The binder in this series covered a patch on a bacterial endonuclease where β-strands lie beside helices and the C-terminal tail of the chain. Such a surface presents both side chains and exposed backbone to a partner. The binder was an antibody Fv, and its variants formed a ranked series. Every structure and binding effect described here, however plausible, was computed rather than measured.

Target sequence: MMKVYVLQSEKDGSQYVGMSNDTQRRLKEHNRGSVRSTKSKLPWKKIYEEKYENRIEARKREKYLKSAAGRRFRKTLGD

Starting design: VH: QVQLVQSGAEVKKPGASVKVSCKASGYTFTDHAIHWVRQAPGQGLEWMGRIIPLNGDTKYAPRLQDRVTMTRDTSTSTVYMELSSLRSEDTAVYYCARIRQRGGAYWGQGTTVTVSS VL: DVVMTQSPLSLPVTLGQPASISCKSSQSVDPSYFANSLNWFQQRPGQSPRRLIYWISKRASGVPDRFSGSGSGTDFTLKISRVEAEDVGVYYCMQRVGQTLTFGQGTRLEIK

Folding the sequences together gives this model.
Amino acid sequence: MMKVYVLQSEKDGSQYVGMSNDTQRRLKEHNRGSVRSTKSKLPWKKIYEEKYENRIEARKREKYLKSAAGRRFRKTLGD
Amino acid sequence: QVQLVQSGAEVKKPGASVKVSCKASGYTFTDHAIHWVRQAPGQGLEWMGRIIPLNGDTKYAPRLQDRVTMTRDTSTSTVYMELSSLRSEDTAVYYCARIRQRGGAYWGQGTTVTVSS
Amino acid sequence: DVVMTQSPLSLPVTLGQPASISCKSSQSVDPSYFANSLNWFQQRPGQSPRRLIYWISKRASGVPDRFSGSGSGTDFTLKISRVEAEDVGVYYCMQRVGQTLTFGQGTRLEIK
Repeated sequence: MMKVYVLQSEKDGSQYVGMSNDTQRRLKEHNRGSVRSTKSKLPWKKIYEEKYENRIEARKREKYLKSAAGRRFRKTLGD
Repeated sequence: QVQLVQSGAEVKKPGASVKVSCKASGYTFTDHAIHWVRQAPGQGLEWMGRIIPLNGDTKYAPRLQDRVTMTRDTSTSTVYMELSSLRSEDTAVYYCARIRQRGGAYWGQGTTVTVSS
Repeated sequence: DVVMTQSPLSLPVTLGQPASISCKSSQSVDPSYFANSLNWFQQRPGQSPRRLIYWISKRASGVPDRFSGSGSGTDFTLKISRVEAEDVGVYYCMQRVGQTLTFGQGTRLEIK
């Protein structure tokens, strides 16, 4: 079971898209400052996730969410 | 400034349909979902569903999904909520609202729909 | 199926005194995902609702600091440290779970 998730920064409202089989542990890693790309905008909250049975379909969705079209969709989720 | 302006009050007979409009201004219409929430006289708020104007995607409350349809017109920045097969218990004030994950929320002024024989 | 249960449903309060409203969810939601989308709304007589609190405890812009939210698991609380006349109205908790919203039944706050 793979999940595609969206985080939103409480500091400035920016968003981060990721994949993980354990989004709870991964969120804790982000909020501990262990992830270089997200540590400057702590703390983070998870605002969206989708479940996929395989990595291929999850990666397709992650790629979409990171695209310009996906950024427009992600605005509908939060800031 | 964000503003949601709804169509006027409606009086309907049981079995009819009603279509309420909600015109958005003060922001990029396709960027944010619009929710519909109703409130029967003296009662609480009931979520009816939401529409994503970017692509028209909808999600409805299970209790209403067989009777409610939400649409949008991006050229006029307007969403619509249509409720069919009206019953007296559908008498309510109907609100459209922009309710994001954080921050404040913006609500329309409400549209009173009265269903009586 | 999430049900949000508020107590009390009617809350008469003396001006200047504190008020506390409870909201309970019928199902525990993992707070690391969507529990932070727990919200409180105020509806003054004759007006549209207004969001006071989002993500359990964050005040929306323009909301006085006498309003505070707290809680975890299934139990959440809205507190008003000193009730003012303008606070009369109905208060709703609301949980966002993904793309759906669920409101509590409301608490009517009145000045006695």

Residues are numbered sequentially along each chain rather than by an antibody convention. Binder residues carry the label VH or VL, and unlabelled residues belong to the target. Each trial applied one or two swaps to the parent, meaning the best design up to that point. The starting design could not be placed reliably on the target, so its residues had no assignable contacts.

## Trial 1: VL 36 and 55

VL Asn36→Glu added a charge to CDR-L1, and VL Trp55→Asn removed a large ring from CDR-L2. With these swaps, the binder's predicted hold on the target loosened. The variant also lacked a reliable pose, leaving the cause unclear, and the starting design remained the parent.

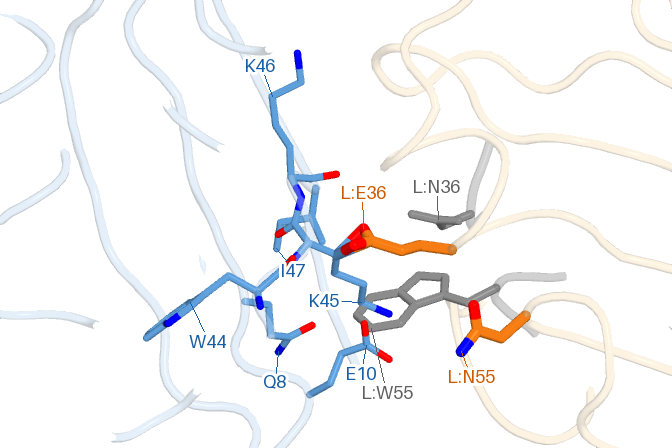
VL Trp55→Asn and VL Asn36→Glu near target Glu10, Trp44 and Lys45, with old side chains gray, new ones orange and target residues blue. Here and below, any dashes link polar atoms that lie close in one sampled model; the discussion ignores those that don't recur across predictions.

## Trial 2: VH 102 and VL 33

VH Arg102→Lys kept a positive charge in CDR-H3, while VL Tyr33→Pro put a backbone-constraining residue into CDR-L1. Against the parent, the pair was predicted to make a poorer binder and was dropped. No dependable contacts were available to explain why.

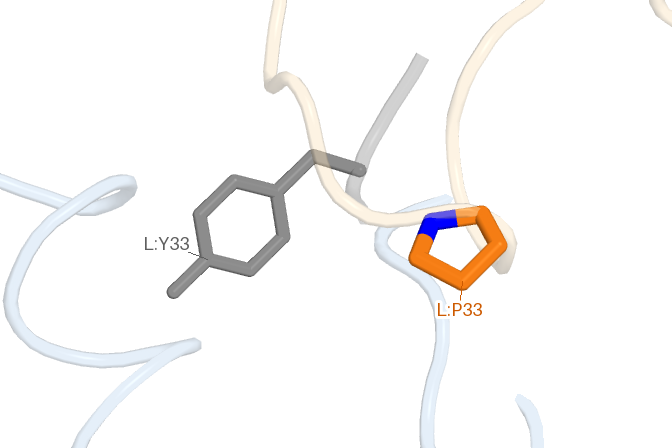
VL Tyr33→Pro, with the parent laid onto the new pose and no target residue near enough to draw.

## Trial 3: VH 33 and VL 30

VH Ala33→Glu introduced an acid into CDR-H1, and VL Asp30→Gln removed one from CDR-L1. In silico, affinity declined relative to the parent, which was retained. The binding geometry remained unresolved.

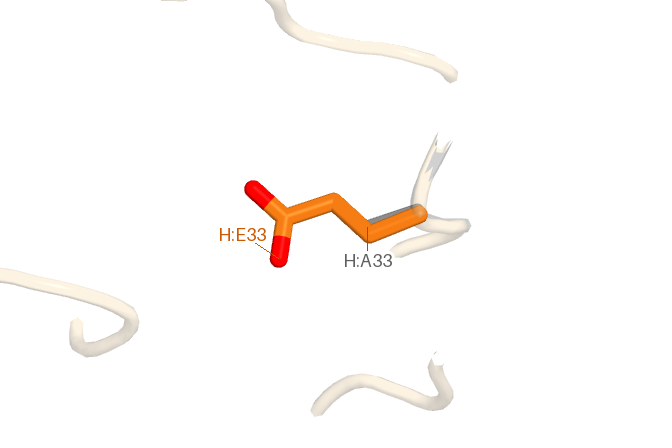
VH Ala33→Glu, with the parent superimposed on the new pose and no target residue within drawing distance.

## Trial 4: VH 32 and 54

VH His32→Asp made CDR-H1 more acidic, and VH Leu54→Trp enlarged a hydrophobic side chain in CDR-H2. Applied to the parent, the swaps were computed to disfavor binding and were set aside. Without a settled pose, neither charge nor bulk could be blamed.

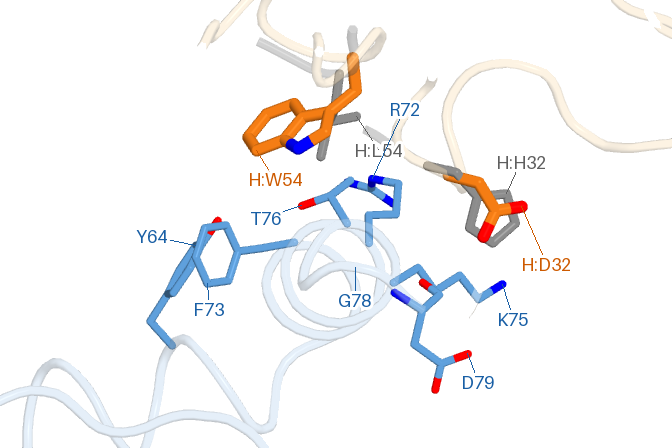
VH Leu54→Trp and VH His32→Asp beside target Arg72, Lys75, Thr76 and Asp79.

## Trial 5: VH 102 and VL 33

VH Arg102→Phe traded a charge for an aromatic ring, and VL Tyr33→Lys did the reverse. The variant's predicted affinity roughly matched that of the parent, which stayed in place. Its position on the target was still uncertain, and opposing effects could not be excluded.

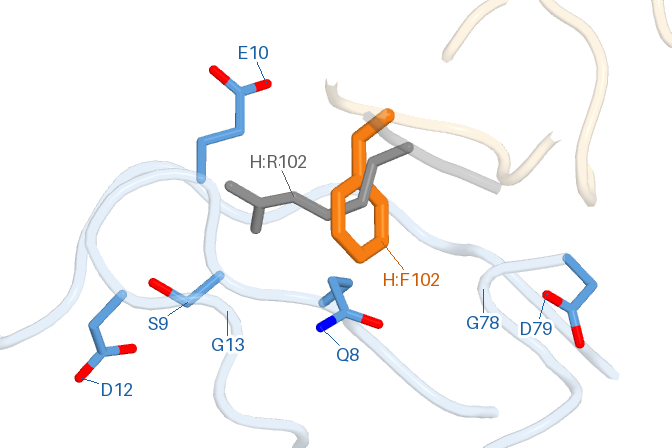
VH Arg102→Phe with target Gln8, Glu10, Asp12 and Asp79.

## Trial 6: VH 31 and 101

VH Asp31→Ser removed a charge from CDR-H1, and VH Gln101→Leu replaced an amide with a hydrocarbon in CDR-H3. The modelled consequence for complex formation was negligible. No trustworthy interface emerged, and the parent was kept.

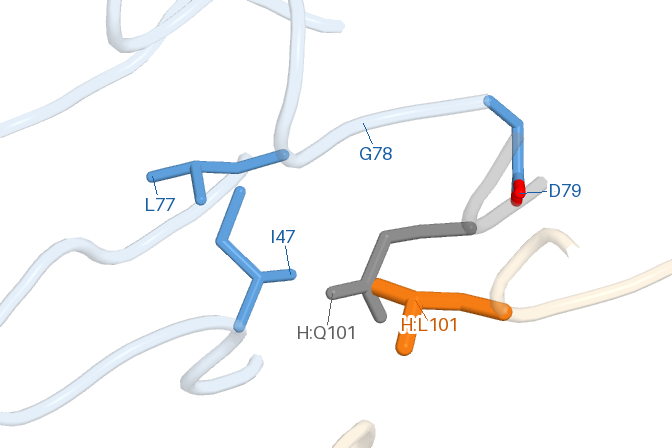
VH Gln101→Leu with target Ile47, Leu77, Gly78 and Asp79.

## Trial 7: VL 30 and 58

VL Asp30→Leu in CDR-L1 and VL Lys58→His in CDR-L2 each replaced a charged side chain. The expected grip on the target weakened, and both were discarded. The pose was too doubtful to supply a reason.

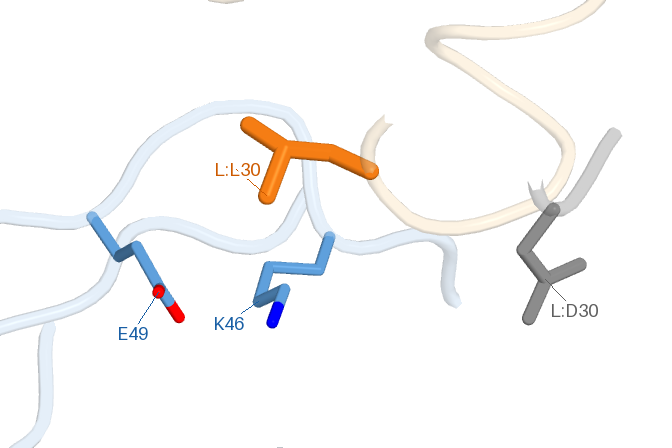
VL Asp30→Leu near target Lys46 and Glu49, with the parent laid onto the new pose.

## Trial 8: VH 102 and VL 30

VH Arg102→Tyr and VL Asp30→His put polar rings in place of charges. Compared with the parent, this was predicted to leave a poorer binder, again with no firm geometry to interpret. Neither swap was carried forward.

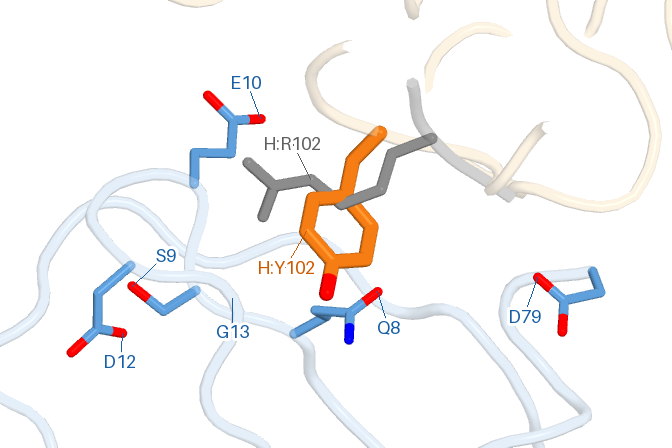
VH Arg102→Tyr with target Gln8, Glu10, Asp12 and Asp79.

## Trial 9: VH 33

VH Ala33→Lys, made alone, replaced a methyl group with a long, positively charged side chain. Computed affinity was on par with the parent's. The variant found no definite placement, and the starting design continued as parent.

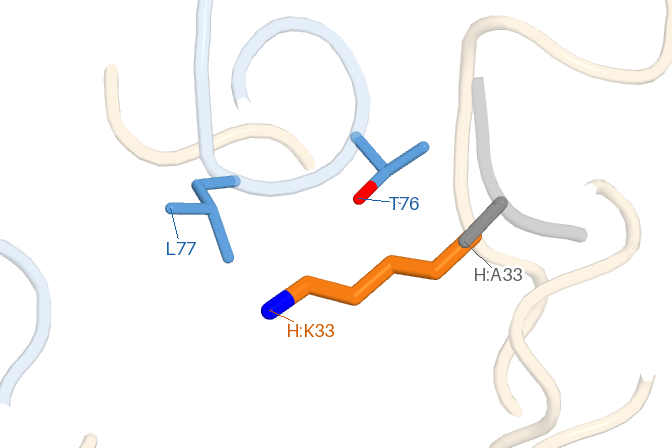
VH Ala33→Lys with target Thr76 and Leu77.

## Trial 10: VH 33 and VL 58

VH Ala33→Val added a small hydrophobic branch, and VL Lys58→Arg exchanged an amine for a guanidinium group. Applied together, they were predicted to favor binding, and the variant became the parent.

The complex could now be modelled with confidence. VH Val33 grazed Thr76, and VL Arg58 formed a salt bridge with Glu10. Arginine's flat, multi-donor head suits a carboxylate and may have helped fix the pose, although its contribution was not separated from the valine's.

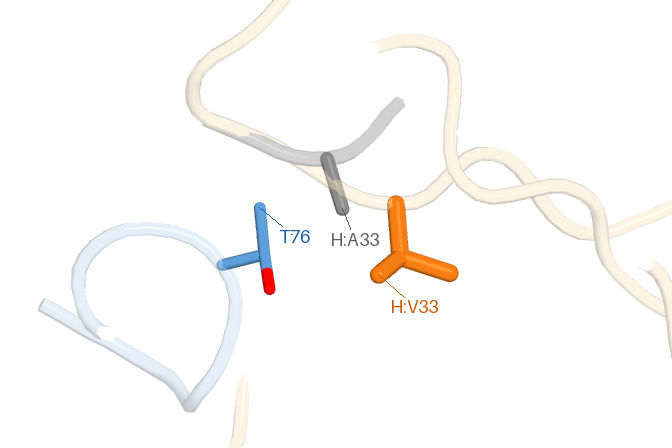
VH Ala33→Val beside target Thr76.

## Trial 11: VL 32 and 99

VL Ser32→Asp changed a CDR-L1 residue whose backbone was hydrogen-bonded to that of Lys46. VL Gln99→Arg changed a CDR-L3 residue that only brushed Thr76. The variant's predicted affinity increased greatly, and both swaps passed into the new parent.

VL Asp32 rested against helical Leu27, without the bond to Lys46. VL Arg99 hydrogen-bonded to both the backbone and the side chain of Thr76, while VH Ile52 lost its contact there. Arginine's reach plausibly turned a marginal contact into a polar anchor, but the gain belonged to the pair.

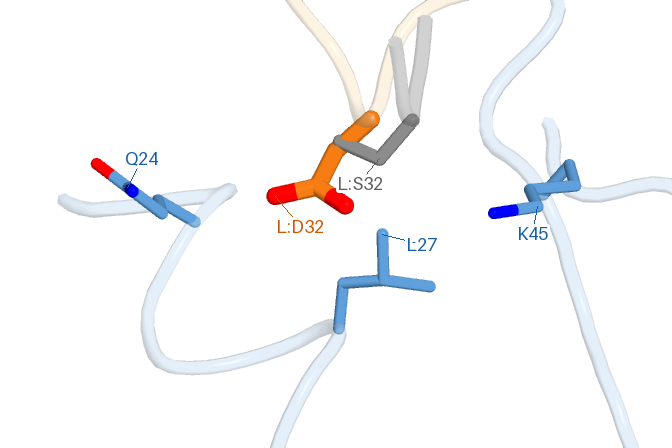
VL Ser32→Asp with target Gln24, Leu27 and Lys45.

## Trial 12: VH 30 and VL 32

VH Thr30→Arg enlarged a CDR-H1 residue at the fringe of Thr76, and VL Asp32→Glu lengthened the acid lying against Leu27. The computed consequence for complex formation was a large loss, so the parent stood.

VH Arg30 still only skimmed Thr76. VL Glu32 kept the Leu27 contact and added a backbone hydrogen bond with Lys46, while VH Ile52 met Thr76 and VH Gln101 met Asp79. These contacts did not explain the loss, a reminder that a busier interface need not rank higher.

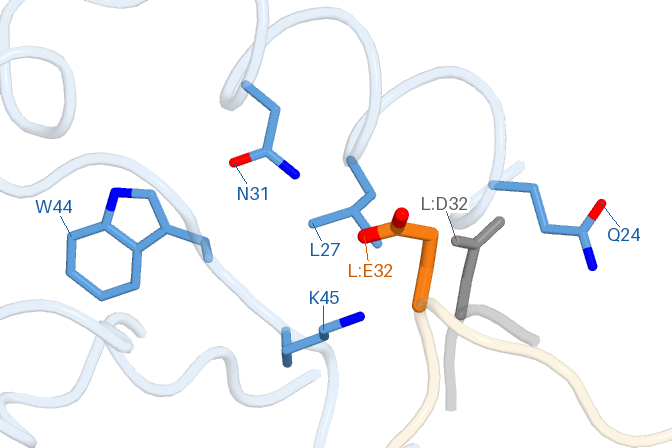
VL Asp32→Glu among target Gln24, Leu27, Asn31, Trp44 and Lys45.

## Trial 13: VH 101

VH Gln101→Arg replaced a residue that hydrogen-bonded to the backbones of Ile47 and Leu77 and lay against Gly78. With this swap, the modelled hold loosened sharply, and the glutamine was kept.

VH Arg101 retained the Leu77 bond, leaned on Ile47 and Gly78, and paired its backbone with Gly78, but the hydrogen bond to Ile47 was gone. An amide can both donate and accept hydrogen bonds, so glutamine probably bridged strand and tail better than the longer, donor-only side chain of arginine. Leucine had been tolerated in trial 6, but alongside another swap and with no established pose to disturb.

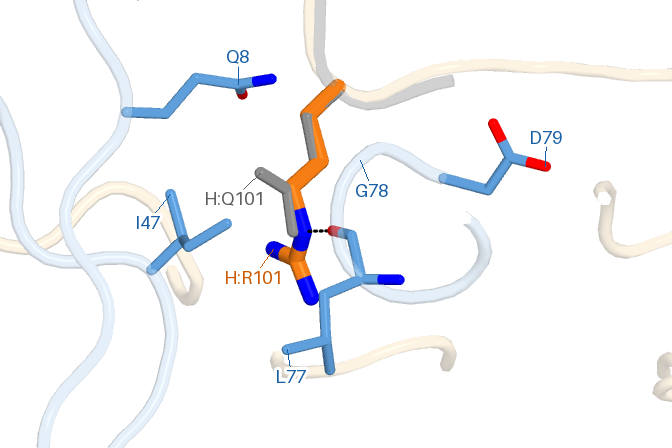
VH Gln101→Arg near target Ile47, Leu77 and Gly78, with the parent laid onto the new pose.

## Trial 14: VH 102 and VL 33

VH Arg102→Gly removed the side chain of a residue hydrogen-bonded to Gln8. VL Tyr33→Phe took the hydroxyl from a residue that lay along Lys46 to Glu49 and bonded to the Glu49 backbone. Against the parent, the pair was predicted to give a poorer binder and was not adopted.

Both hydrogen bonds disappeared. VH Gly102 scarcely reached Gly78, whereas VL Phe33 preserved the ring's packing. Elsewhere, VL Asp32 bonded to Gln24, VH Gln101 met Asp79, and VH Leu54 left Thr76. Either missing bond, or the flexibility of glycine, could have been responsible.

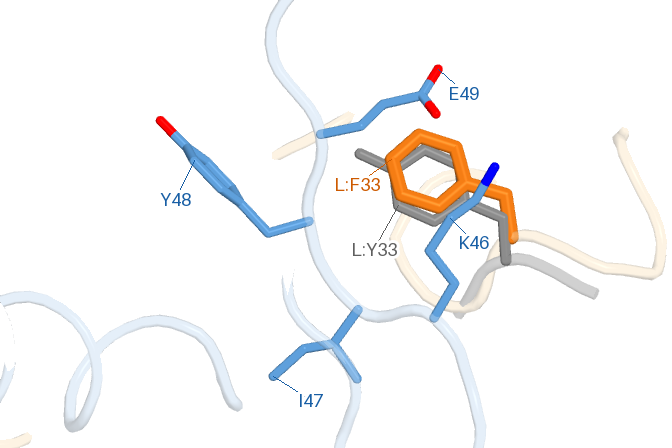
VL Tyr33→Phe along target Lys46, Ile47, Tyr48 and Glu49.

## Trial 15: VL 34

VL Phe34→Ala trimmed a CDR-L1 residue that sat against Lys45 and Ile47 and shared a backbone hydrogen bond with Lys46. In silico, affinity improved greatly over the parent, and this variant took its place.

VL Ala34 kept all of those contacts. VL Pro31 gained a hydrogen bond from its backbone to Lys45, and VL Arg58 no longer sat close to that lysine's like charge. VH Leu54 lost its contact with Thr76. The phenyl ring had probably crowded the strand, and its removal may have let Lys45 settle into more favorable surroundings.

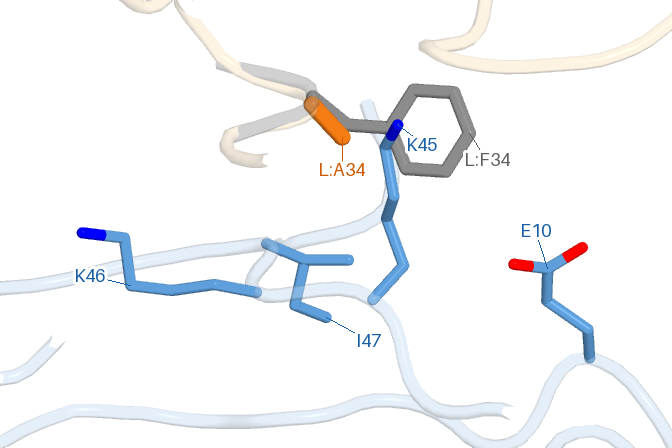
VL Phe34→Ala with target Glu10, Lys45, Lys46 and Ile47.

## Trial 16: VL 33

VL Tyr33→Phe was now made alone, at a tyrosine that still covered Lys46 to Glu49 and bonded to the Glu49 backbone. Applied to the parent, it was predicted to be essentially neutral for binding, and tyrosine stayed.

VL Phe33 lost the hydrogen bond but kept the packing, suggesting that the hydroxyl added little. This pointed toward VH Arg102→Gly as the liability in trial 14, although the parents differed.

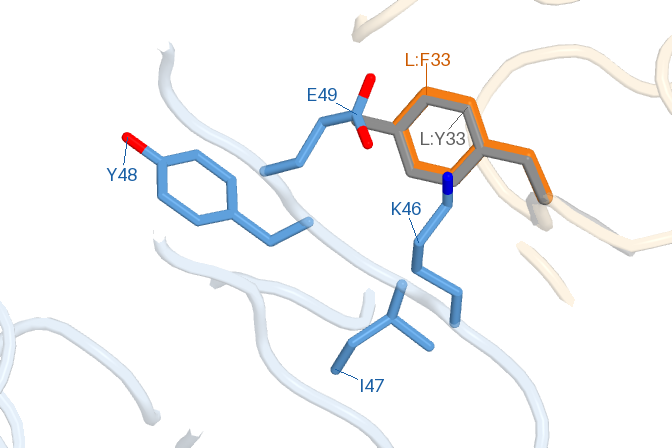
VL Tyr33→Phe beside the target strand from Lys46 to Glu49.

## Trial 17: VL 55 and 96

VL Trp55→Tyr shrank a ring that rested on Glu10 and Lys45. VL Arg96→Tyr replaced a CDR-L3 residue hydrogen-bonded to the Asp79 backbone. The variant's expected affinity decreased steeply, and the parent was retained.

VL Tyr55 reached only Lys45, and VL Tyr96 made no lasting contact. VH His32 and VH Val33 also let go of Asp79. New contacts from VH Ile52 and VH Leu54 to Thr76, and from VH Arg100 to the Lys75 backbone, did not compensate. Disruption around the acidic terminus was a likely cause, though the lost cover over Glu10 may also have mattered.

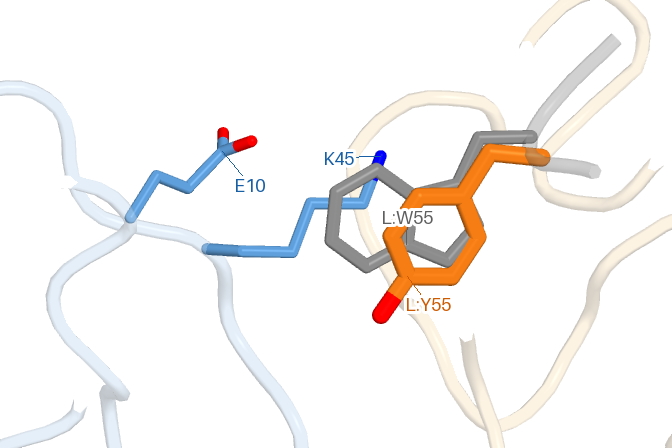
VL Trp55→Tyr with target Glu10 and Lys45.

## Trial 18: VH 32 and VL 32

VH His32→Arg replaced a residue that pressed against Asp79 and hydrogen-bonded to it, and VL Asp32→Thr altered the neighbor of Leu27. The predicted consequence for complex formation was a loss, and neither swap was kept.

VH Arg32 bonded to the Lys75 backbone instead, and VL Thr32 made only glancing contacts with Gln24, Leu27, Lys45 and Lys46. Hydrogen bonds from VH Val33 and VL Arg96 to Asp79, and from VH Gln101 to Leu77, vanished, while VH Leu54 settled against Arg72 and Thr76. As in trial 17, helix contacts seemed a poor exchange for the tail, though neither swap was isolated.

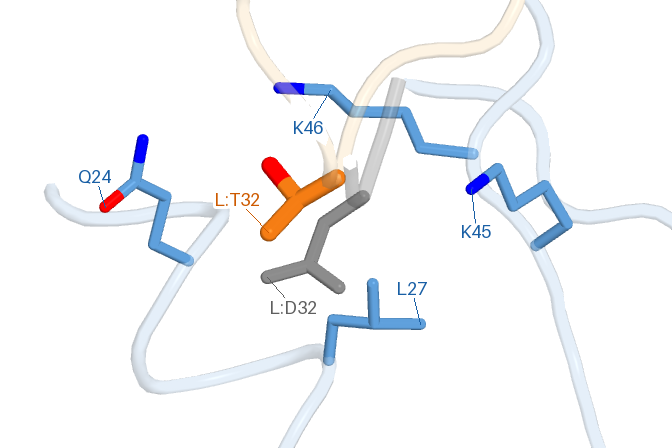
VL Asp32→Thr with target Gln24, Leu27, Lys45 and Lys46.

## The resulting design

The best design overall was the variant from trial 15, which had a confidently modelled interface and was predicted to bind far better than the start. It carried VH Ala33→Val, VL Ser32→Asp, VL Phe34→Ala, VL Lys58→Arg and VL Gln99→Arg.

Final design: VH: QVQLVQSGAEVKKPGASVKVSCKASGYTFTDHVIHWVRQAPGQGLEWMGRIIPLNGDTKYAPRLQDRVTMTRDTSTSTVYMELSSLRSEDTAVYYCARIRQRGGAYWGQGTTVTVSS VL: DVVMTQSPLSLPVTLGQPASISCKSSQSVDPDYAANSLNWFQQRPGQSPRRLIYWISRRASGVPDRFSGSGSGTDFTLKISRVEAEDVGVYYCMQRVGRTLTFGQGTRLEIK

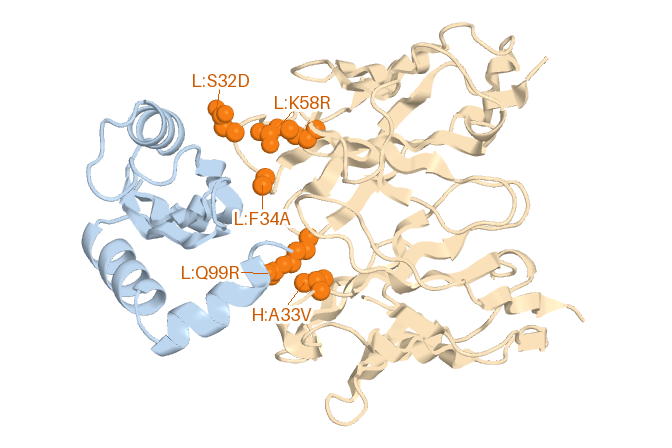
The whole final complex, with the target pale blue, the binder pale orange and side chains that differ from the start as orange spheres.

## What the target favored

At the C-terminal end, the predictions favored a cradle of hydrogen-bond donors and positive charge. VH Arg100 formed a salt bridge with Asp79, supported by hydrogen bonds from VH His32, the VH Val33 backbone, VL Arg96 and VL Arg99, which also held Thr76. A neutral amide at VH 101 tied this tail to Ile47.

Along the strand from Lys45 to Glu49, they favored backbone hydrogen bonds from CDR-L1, a small side chain at VL 34 and an aromatic ring, with or without a hydroxyl, at VL 33. The best design also placed a short acid at VL 32 beside Leu27, and met Glu10 with a broad ring at VL 55 and arginine at VL 58.

The predictions argued against a bulky ring at VL 34 and arginine at VH 101. Less certainly, because the evidence came from paired swaps, they disfavored glycine at VH 102, glutamate or threonine at VL 32, and changes that gave up bonds to Asp79 for packing on the adjoining helix.